Antibody Fv variants against a Desulfobacterales adhesin

A tyrosine on a helix stands out in this adhesin's site, which is otherwise built from strands and loops. The binder is an antibody Fv, numbered sequentially along each chain. Its residues are marked VH or VL, and unmarked residues belong to the target.

Target: MINVSKPAQEQVRMYFEGKEIAPIRIFLNSGGCGGPSLAMALDEKKDTDDVFTFDDIEYVIDKDLLEKAGPVDIDFEGTGFRLESGLKPTGGCTGCSGGTCGS

Starting Fv: VH: EVQLVESGGGLVQPGGSLRLSCAASGFTFSYYDMNWVRQAPGKGLEWVSYINRAGNTIYYADSVKGRFTISRDNAKNSLYLQMNSLRAEDTAVYYCARFQELFTFGMRAELLDYWGQGTLVTVSS VL: DIVMTQSPLSLPVTPGEPASISCRSSQSLLLGNGYSLLDWYLQKPGQSPQLLIYLSSFRASGVPDRFSGSGSGTDFTLKISRVEAEDVGVYYCMQNFYGPTFGQGTRLEIK

Here is the predicted structure of the unmutated complex.
Amino acid sequence: MINVSKPAQEQVRMYFEGKEIAPIRIFLNSGGCGGPSLAMALDEKKDTDDVFTFDDIEYVIDKDLLEKAGPVDIDFEGTGFRLESGLKPTGGCTGCSGGTCGS
Amino acid sequence: EVQLVESGGGLVQPGGSLRLSCAASGFTFSYYDMNWVRQAPGKGLEWVSYINRAGNTIYYADSVKGRFTISRDNAKNSLYLQMNSLRAEDTAVYYCARFQELFTFGMRAELLDYWGQGTLVTVSS
Amino acid sequence: DIVMTQSPLSLPVTPGEPASISCRSSQSLLLGNGYSLLDWYLQKPGQSPQLLIYLSSFRASGVPDRFSGSGSGTDFTLKISRVEAEDVGVYYCMQNFYGPTFGQGTRLEIK
Repeated sequence: MINVSKPAQEQVRMYFEGKEIAPIRIFLNSGGCGGPSLAMALDEKKDTDDVFTFDDIEYVIDKDLLEKAGPVDIDFEGTGFRLESGLKPTGGCTGCSGGTCGS
Repeated sequence: EVQLVESGGGLVQPGGSLRLSCAASGFTFSYYDMNWVRQAPGKGLEWVSYINRAGNTIYYADSVKGRFTISRDNAKNSLYLQMNSLRAEDTAVYYCARFQELFTFGMRAELLDYWGQGTLVTVSS
Repeated sequence: DIVMTQSPLSLPVTPGEPASISCRSSQSLLLGNGYSLLDWYLQKPGQSPQLLIYLSSFRASGVPDRFSGSGSGTDFTLKISRVEAEDVGVYYCMQNFYGPTFGQGTRLEIK
């Protein structure tokens, strides 16, 4: 299940003003040190996706990813989008002071 | 499968003109910003020009401003680079490259995720 | 104008050994979210460049986990934990915070 807050929906609508509307893919970044990190990008729908519509804009996510990540909450606070999910940290950077790896 | 195929390169004299094309297939071209990047023989990569997916925001490297014009035709899935007043230092392989835009934390991040094979432009007397 | 400086410019490596490439930006690439807008590209001999690492530390699709990126702000590192023969080529860092600028490249070769 994906939820998109009203502030986030408004920001996405503003992004598309004067532009062709396209699906927004939610995907998991590979690598990094800081736990799971979701991102959004424009993409075509695929047969392997679940599709959710908010304010006539389609959000797509791989079915297997959503099963692991659900629920996914997309919000907009201050000057940026914030994506939260049920994903759990999958192992670790070693050698980072204080427990988190910097980029 | 994403493909980008450049064409229009060749030998031209200084002061001459060439028009490069990049044909896109395997993806929805109108979803993506596009770039030209060049590489002189035996040298590193140099960004040349950018155009957004709508075609209404355009940037050039200082070395080509006023001489090169980027354009796109979304109905034809094509990107173009009109090169005028060519100089010897413009000799390079020219790549078209797709920008993948990311939307997270207010971040505008664009990645050159797919590149064409390149087309050689030689500017020589 | 942003200057991207890589070191070393040439990196001979024995297969199976680690390799490390540095990239320094003349200005901070740090975003408000804590990520840095720094990407790495690999150009194998006779091929066009390919995306390797984005936002300093994320691997592009299909990139083996022996590749890792780190760093923030102005100083960045690409590491290969165990160099393989297929890793030969020229590695470029690129910033896109102020419009795209590439480093001068680091040639990795098997000695």

Every structure and outcome here is computed by comparing modelled interfaces, and none is measured. Each round alters the baseline, the best design so far.

1. The swaps are VH S30H and L102W. VH Ser30 in CDR-H1 hydrogen-bonds to Glu20, and VH Leu102 in CDR-H3 rests against Phe27. The pair is predicted to be strongly unfavorable for binding. The model cannot place the variant reliably, so there are no contacts to read. Tryptophan may be too large for the space beside Phe27, though histidine could also be responsible.

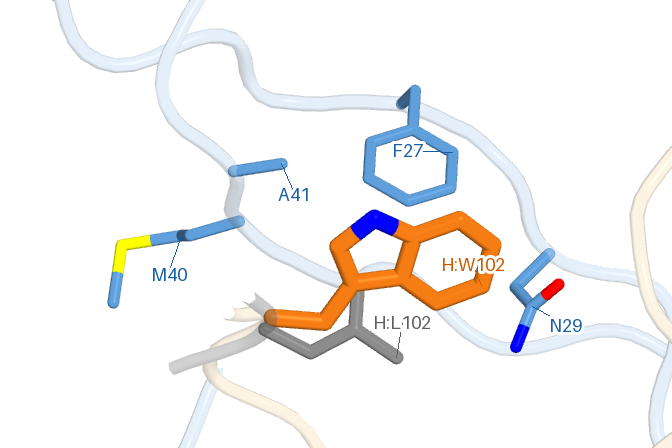
VH L102W near Phe27, Asn29, Met40 and Ala41, with the old side chain gray, the new one orange and target residues blue. Each close-up shows one of several predicted models, with close polar atoms joined by dashes; the text follows the consensus of the predictions, so the two can differ.

2. VH R53Q accompanies L102V. VH Arg53 in CDR-H2 contacts Lys19 and Leu42 and hydrogen-bonds to the Glu20 backbone, while VH Leu102 meets Phe27. The predicted verdict is stabilizing, and both swaps enter the baseline. VH Gln53 keeps only Lys19, and VH Val102 still reaches Phe27. VH Tyr32 and Glu101 pick up Leu42, and VH Phe103 gains Phe81, although VH Glu101 loses its hydrogen bond to Tyr15. Removing a positive charge beside Lys19 may help, as may a more compact side chain at Phe27.

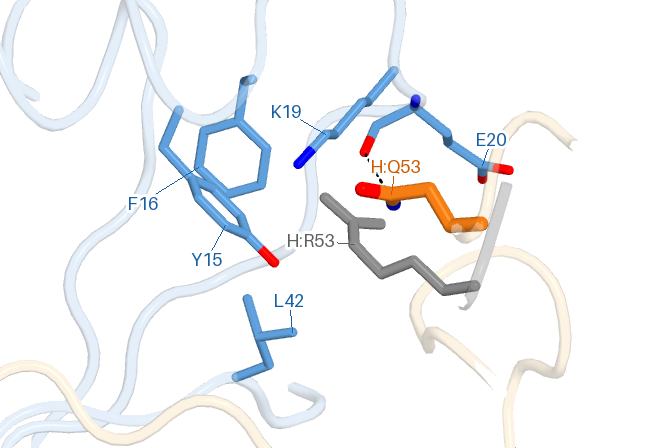
VH R53Q beside Tyr15, Lys19, Glu20 and Leu42.

3. This round combines VH Y31W, Q100A and R108L. VH Tyr31 lies across Glu20, Ala22, Pro23 and Glu44, VH Gln100 hydrogen-bonds to the Leu42 backbone, and VH Arg108 touches Tyr15 near the like-charged Lys19. The modelled interface binds worse. VH Trp31 adds a hydrogen bond to Glu20 and VH Leu108 retains Tyr15, but VH Ala100 makes no lasting contact. VH Tyr32 and Glu101 also release Leu42, so the weakened hold on that strand is a plausible cause.

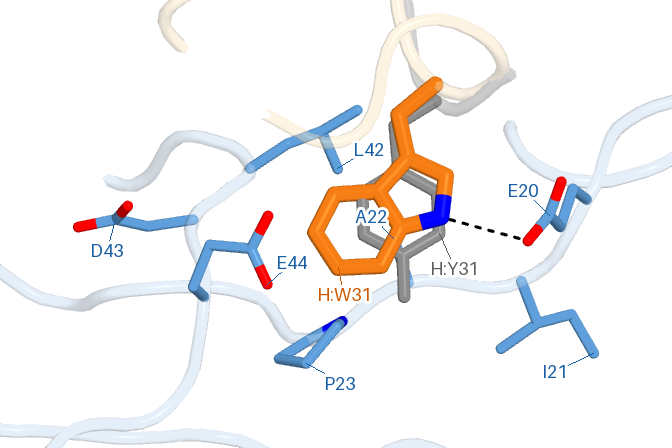
VH Y31W against the Glu20 to Pro23 and Leu42 to Glu44 stretches.

4. The swaps are VH T28N and F103Y. VH Thr28 hydrogen-bonds to Glu44 through backbone and side chain. VH Phe103 nestles among Tyr15, Met40 and Phe81, pairing its backbone with Met40. Set against the baseline, the variant is an equivalent binder in prediction and is not kept. VH Asn28 retains only the backbone bond, and VH Tyr103 holds Met40 and Phe81 but leaves Tyr15. New hydrogen bonds from VH Glu101 to Tyr15, and from VH Thr104 to Asn29 and the Leu38 backbone, may offset the losses.

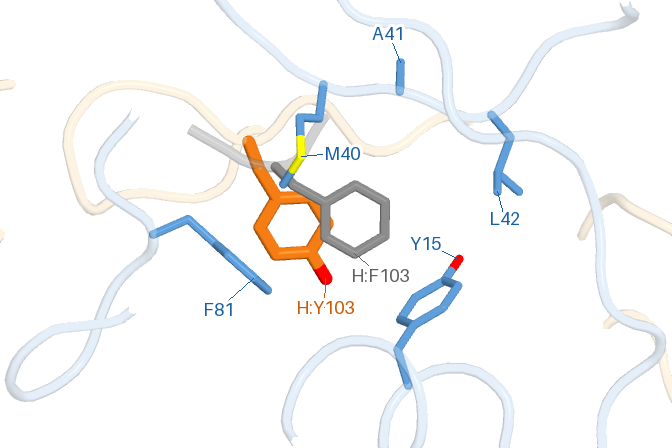
VH F103Y among Tyr15, Met40, Leu42 and Phe81.

5. VH F103I comes with T104R. VH Phe103 sits among Tyr15, Met40 and Phe81, while VH Thr104 only grazes Asn29, Ala39 and Phe81. The computed effect on binding is strongly unfavorable, and no dependable complex emerges. Isoleucine lacks the ring's broad face, and arginine may crowd the tip of CDR-H3.

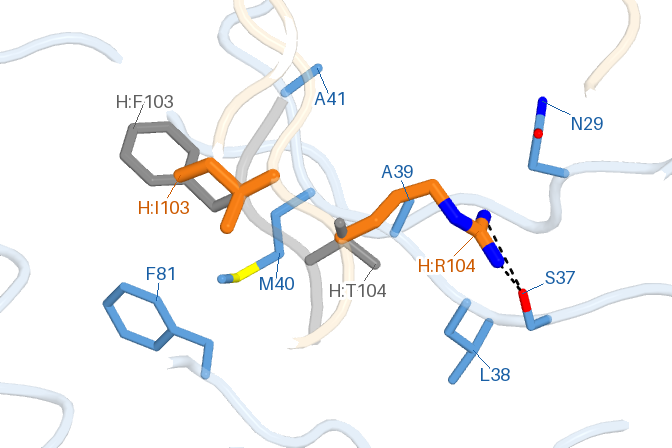
VH F103I and T104R near Asn29, Ser37 to Ala41, and Phe81.

6. VL Y54R and F58Y come next. VL Tyr54, a framework residue, hydrogen-bonds to Asn29, and VL Phe58 in CDR-L2 covers Asn29, Gly31 and Gly32. The modelled verdict is destabilizing. VL Arg54 preserves the hydrogen bond and reaches Phe27, while VL Tyr58 loses Gly32. Poorer coverage of the glycine-rich loop or a charge beside Phe27 could be the cost.

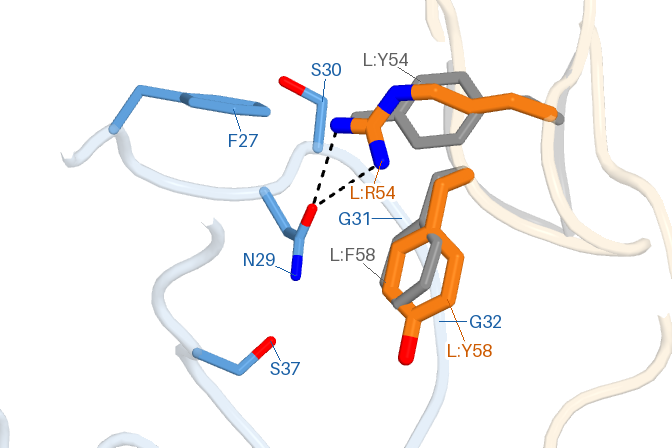
VL F58Y and Y54R with Phe27, Asn29 to Gly32, and Ser37.

7. VH Y31Q is paired with V102Y. VH Tyr31 spans Glu20, Ala22, Pro23 and Glu44, and VH Val102 touches Phe27. The interface is predicted to bind much worse, with no trustworthy placement. As in round 1, a large ring at VH 102 may not fit, but glutamine also removes the flat surface over Pro23.

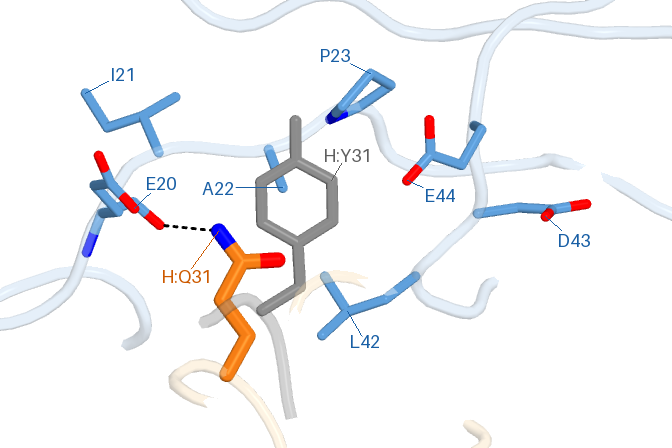
VH Y31Q facing Glu20, Ala22, Pro23 and Glu44.

8. The swaps are VH Q53R and I58K, both in CDR-H2. VH Gln53 touches Lys19, and VH Ile58 has no persistent target partner. Compared with the baseline, this is a weaker predicted binder. VH Arg53 recovers its bond to the Glu20 backbone and VH Lys58 stays unengaged, but VH Tyr32, Gln100 and Glu101 all lose interactions with Leu42. Together with round 2, this suggests arginine suits the spot poorly, though neither round isolates it.

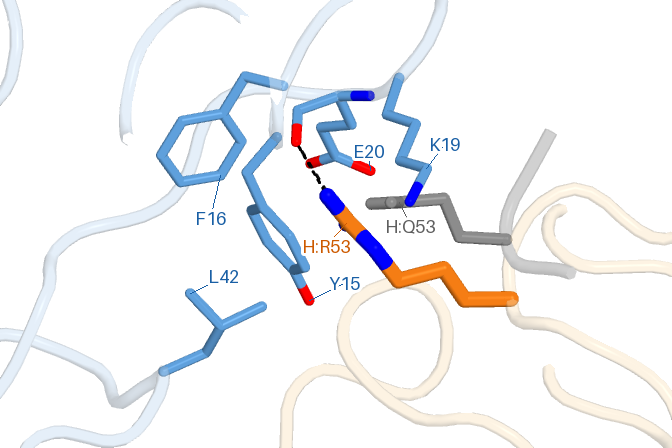
VH Q53R beside Tyr15, Lys19, Glu20 and Leu42.

9. VH Y31W and A54V join VL N33Y. VH Tyr31 covers the patch around Pro23, VH Ala54 brushes Gly18, and VL Asn33 in CDR-L1 has no regular contact. The combination is predicted to favor binding and becomes the baseline. VH Trp31 keeps the patch and hydrogen-bonds to Glu20, probably through its ring NH. VH Val54 lightly meets Gly18 and Lys19, while VL Tyr33 stays free. VH Glu101 and Thr104 gain the hydrogen bonds seen in round 4. Tryptophan may contribute, which would point to its companions as the problem in round 3.

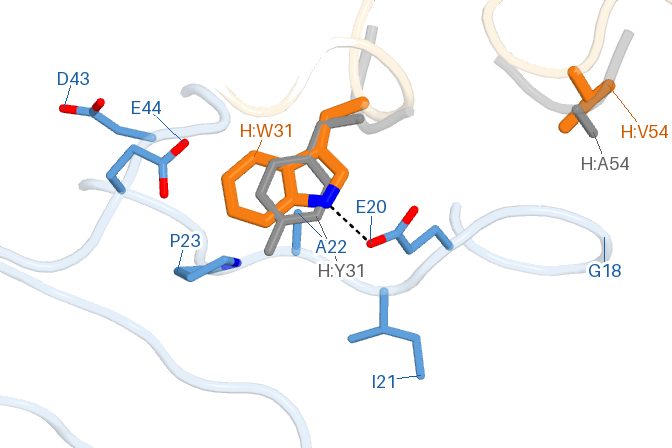
VH Y31W and A54V near Gly18, Glu20, Ala22, Pro23 and Glu44.

10. VH D33G and VL G32K replace CDR residues that have no consistent contact with the target. The computed verdict is stabilizing, and both are carried forward. VH Gly33 remains unengaged, VL Lys32 just reaches Thr79, and VH Gln100 loses contact with Ala41. These contacts do not explain the gain.

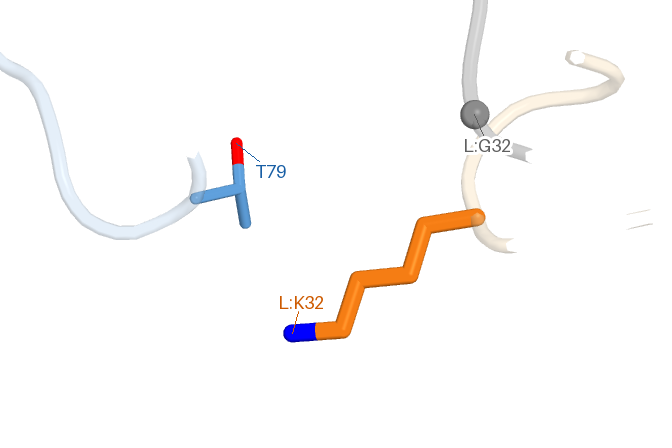
VL G32K near Thr79, with the old binder overlaid on the new pose.

11. VH F103P comes with VL Y33R. VH Phe103 engages Tyr15, Phe81 and Met40, including the Met40 backbone, while VL Tyr33 has no steady partner. The predicted interface binds far worse, and its arrangement is unresolved. Proline has neither an aromatic ring nor a backbone NH, so it probably disrupts the pairing with Met40. The arginine's share is unknown.

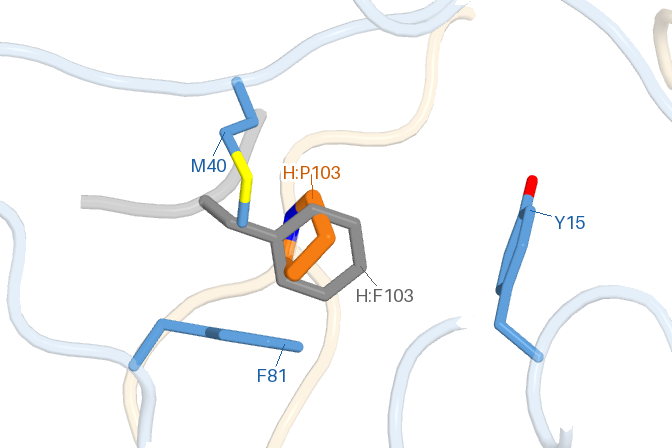
VH F103P among Tyr15, Met40 and Phe81.

12. The swaps are VH Q53L and E101Q. VH Gln53 contacts Lys19, and VH Glu101 both leans on Tyr15 and hydrogen-bonds to it. Against the baseline, the variant is a much weaker modelled binder. VH Leu53 still meets Lys19, and VH Gln101 keeps the hydrogen bond without the close packing. VH Tyr32 loses Leu42, while VL Lys32 bonds to Thr79. Such small shifts hardly explain the drop, though losing a negative charge or a polar group near Tyr15 and Lys19 may matter.

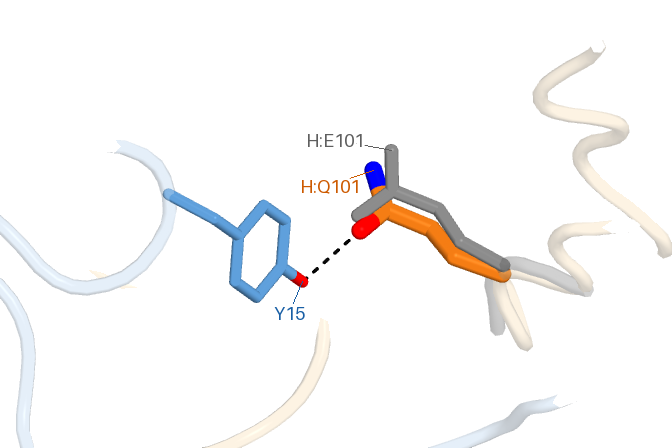
VH E101Q beside Tyr15.

13. VH G106T joins VL Y33R and Y54L. VH Gly106 pairs its backbone with Phe81, VL Tyr33 is unengaged, and VL Tyr54 hydrogen-bonds to Asn29. The set is predicted to be very unfavorable for binding. The pose shifts, and VH Thr104 and Phe105 take over the Phe81 pairing, with VH Thr104 abandoning Asn29, Leu38 and Ala39. VH Thr106 skims Thr79, VL Leu54 cannot bond to Asn29, and VL Arg33 approaches the like-charged Arg82. Threonine may distort a turn that needs glycine, but any of the swaps could contribute.

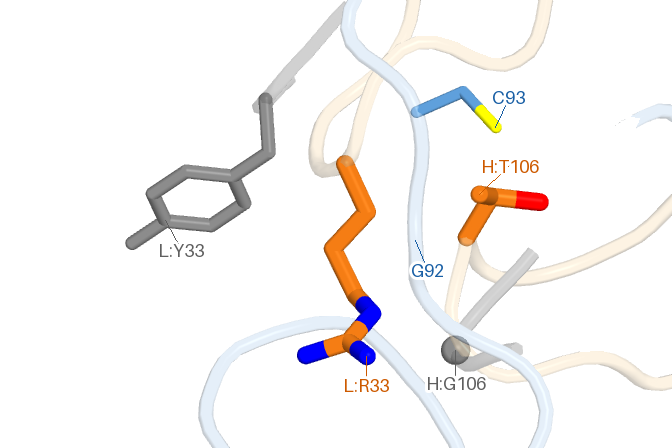
VL Y33R and VH G106T with Gly92 and Cys93, the old binder overlaid on the new pose.

14. VH S30K accompanies F103V. VH Ser30 hydrogen-bonds to Glu20, and VH Phe103 contacts Tyr15, Met40 and Phe81. The predicted verdict is destabilizing. VH Lys30 forms a salt bridge with Glu20, and VH Val103 keeps Phe81 and the Met40 pairing but misses Tyr15. Tyrosine missed it too in round 4 without a net penalty, so reduced bulk is a likelier cause than that contact alone.

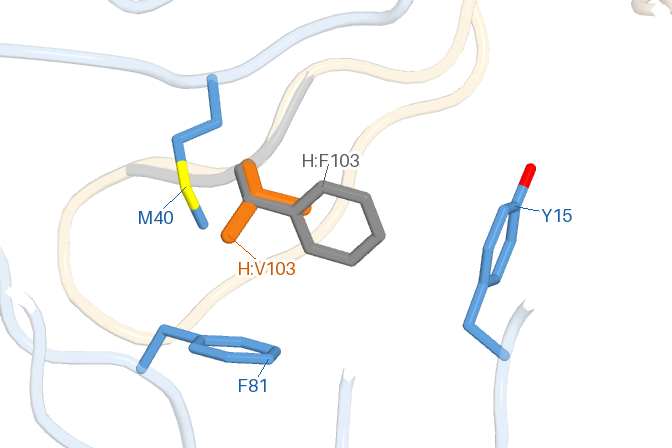
VH F103V among Tyr15, Met40 and Phe81.

15. The swaps are VH Q100M and VL F58N. VH Gln100 bonds to the Leu42 backbone, and VL Phe58 covers Asn29, Gly31 and Gly32. The modelled interface binds much worse. VH Met100 touches Phe27 and Ala41 but lacks the amide for that bond, and VL Asn58 keeps only Asn29. Neighbors lose interactions with Leu42, Asn29 and Ser30. Both regions probably loosen.

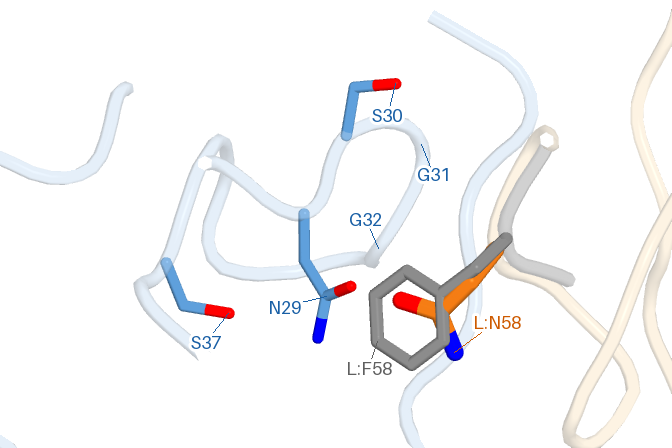
VL F58N facing Asn29 to Gly32 and Ser37.

The best design comes from round 10 and carries VH Y31W, D33G, R53Q, A54V and L102V with VL G32K and N33Y. It is predicted to bind far better than the start, with a confidently modelled interface.

Final Fv: VH: EVQLVESGGGLVQPGGSLRLSCAASGFTFSWYGMNWVRQAPGKGLEWVSYINQVGNTIYYADSVKGRFTISRDNAKNSLYLQMNSLRAEDTAVYYCARFQEVFTFGMRAELLDYWGQGTLVTVSS VL: DIVMTQSPLSLPVTPGEPASISCRSSQSLLLKYGYSLLDWYLQKPGQSPQLLIYLSSFRASGVPDRFSGSGSGTDFTLKISRVEAEDVGVYYCMQNFYGPTFGQGTRLEIK

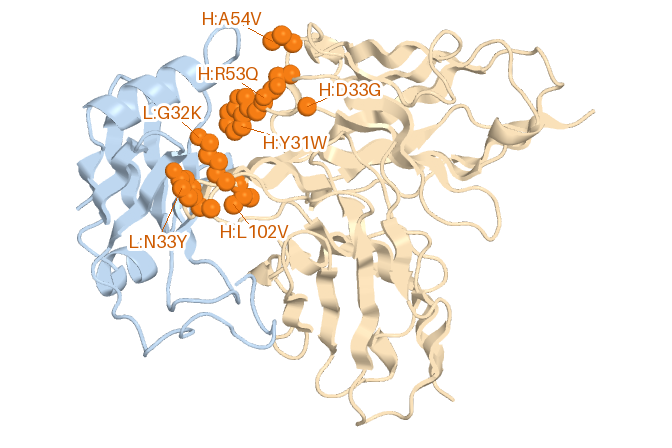
The final complex, with the target pale blue, the binder pale orange and side chains that differ from the start as orange spheres.

Since swaps always come in groups, preferences at single positions are inferences. The predictions favor a CDR-H3 that hydrogen-bonds to the target's backbone: VH Gln100 to Leu42, an aromatic residue at VH 103 to Met40, VH Thr104 to Leu38 and VH Gly106 to Phe81. They also favor glutamate at VH 101 beside Tyr15 and a compact hydrophobic side chain at VH 102 against Phe27.

Around this core, the models prefer a large ring at VH 31 over Pro23, a neutral polar residue at VH 53 beside Lys19, VL Tyr54 at Asn29 and VL Phe58 over the glycine-rich loop. They disfavor designs with large rings at VH 102, non-aromatic residues at VH 103, no amide at VH 100, or arginine at VH 53 or VL 33.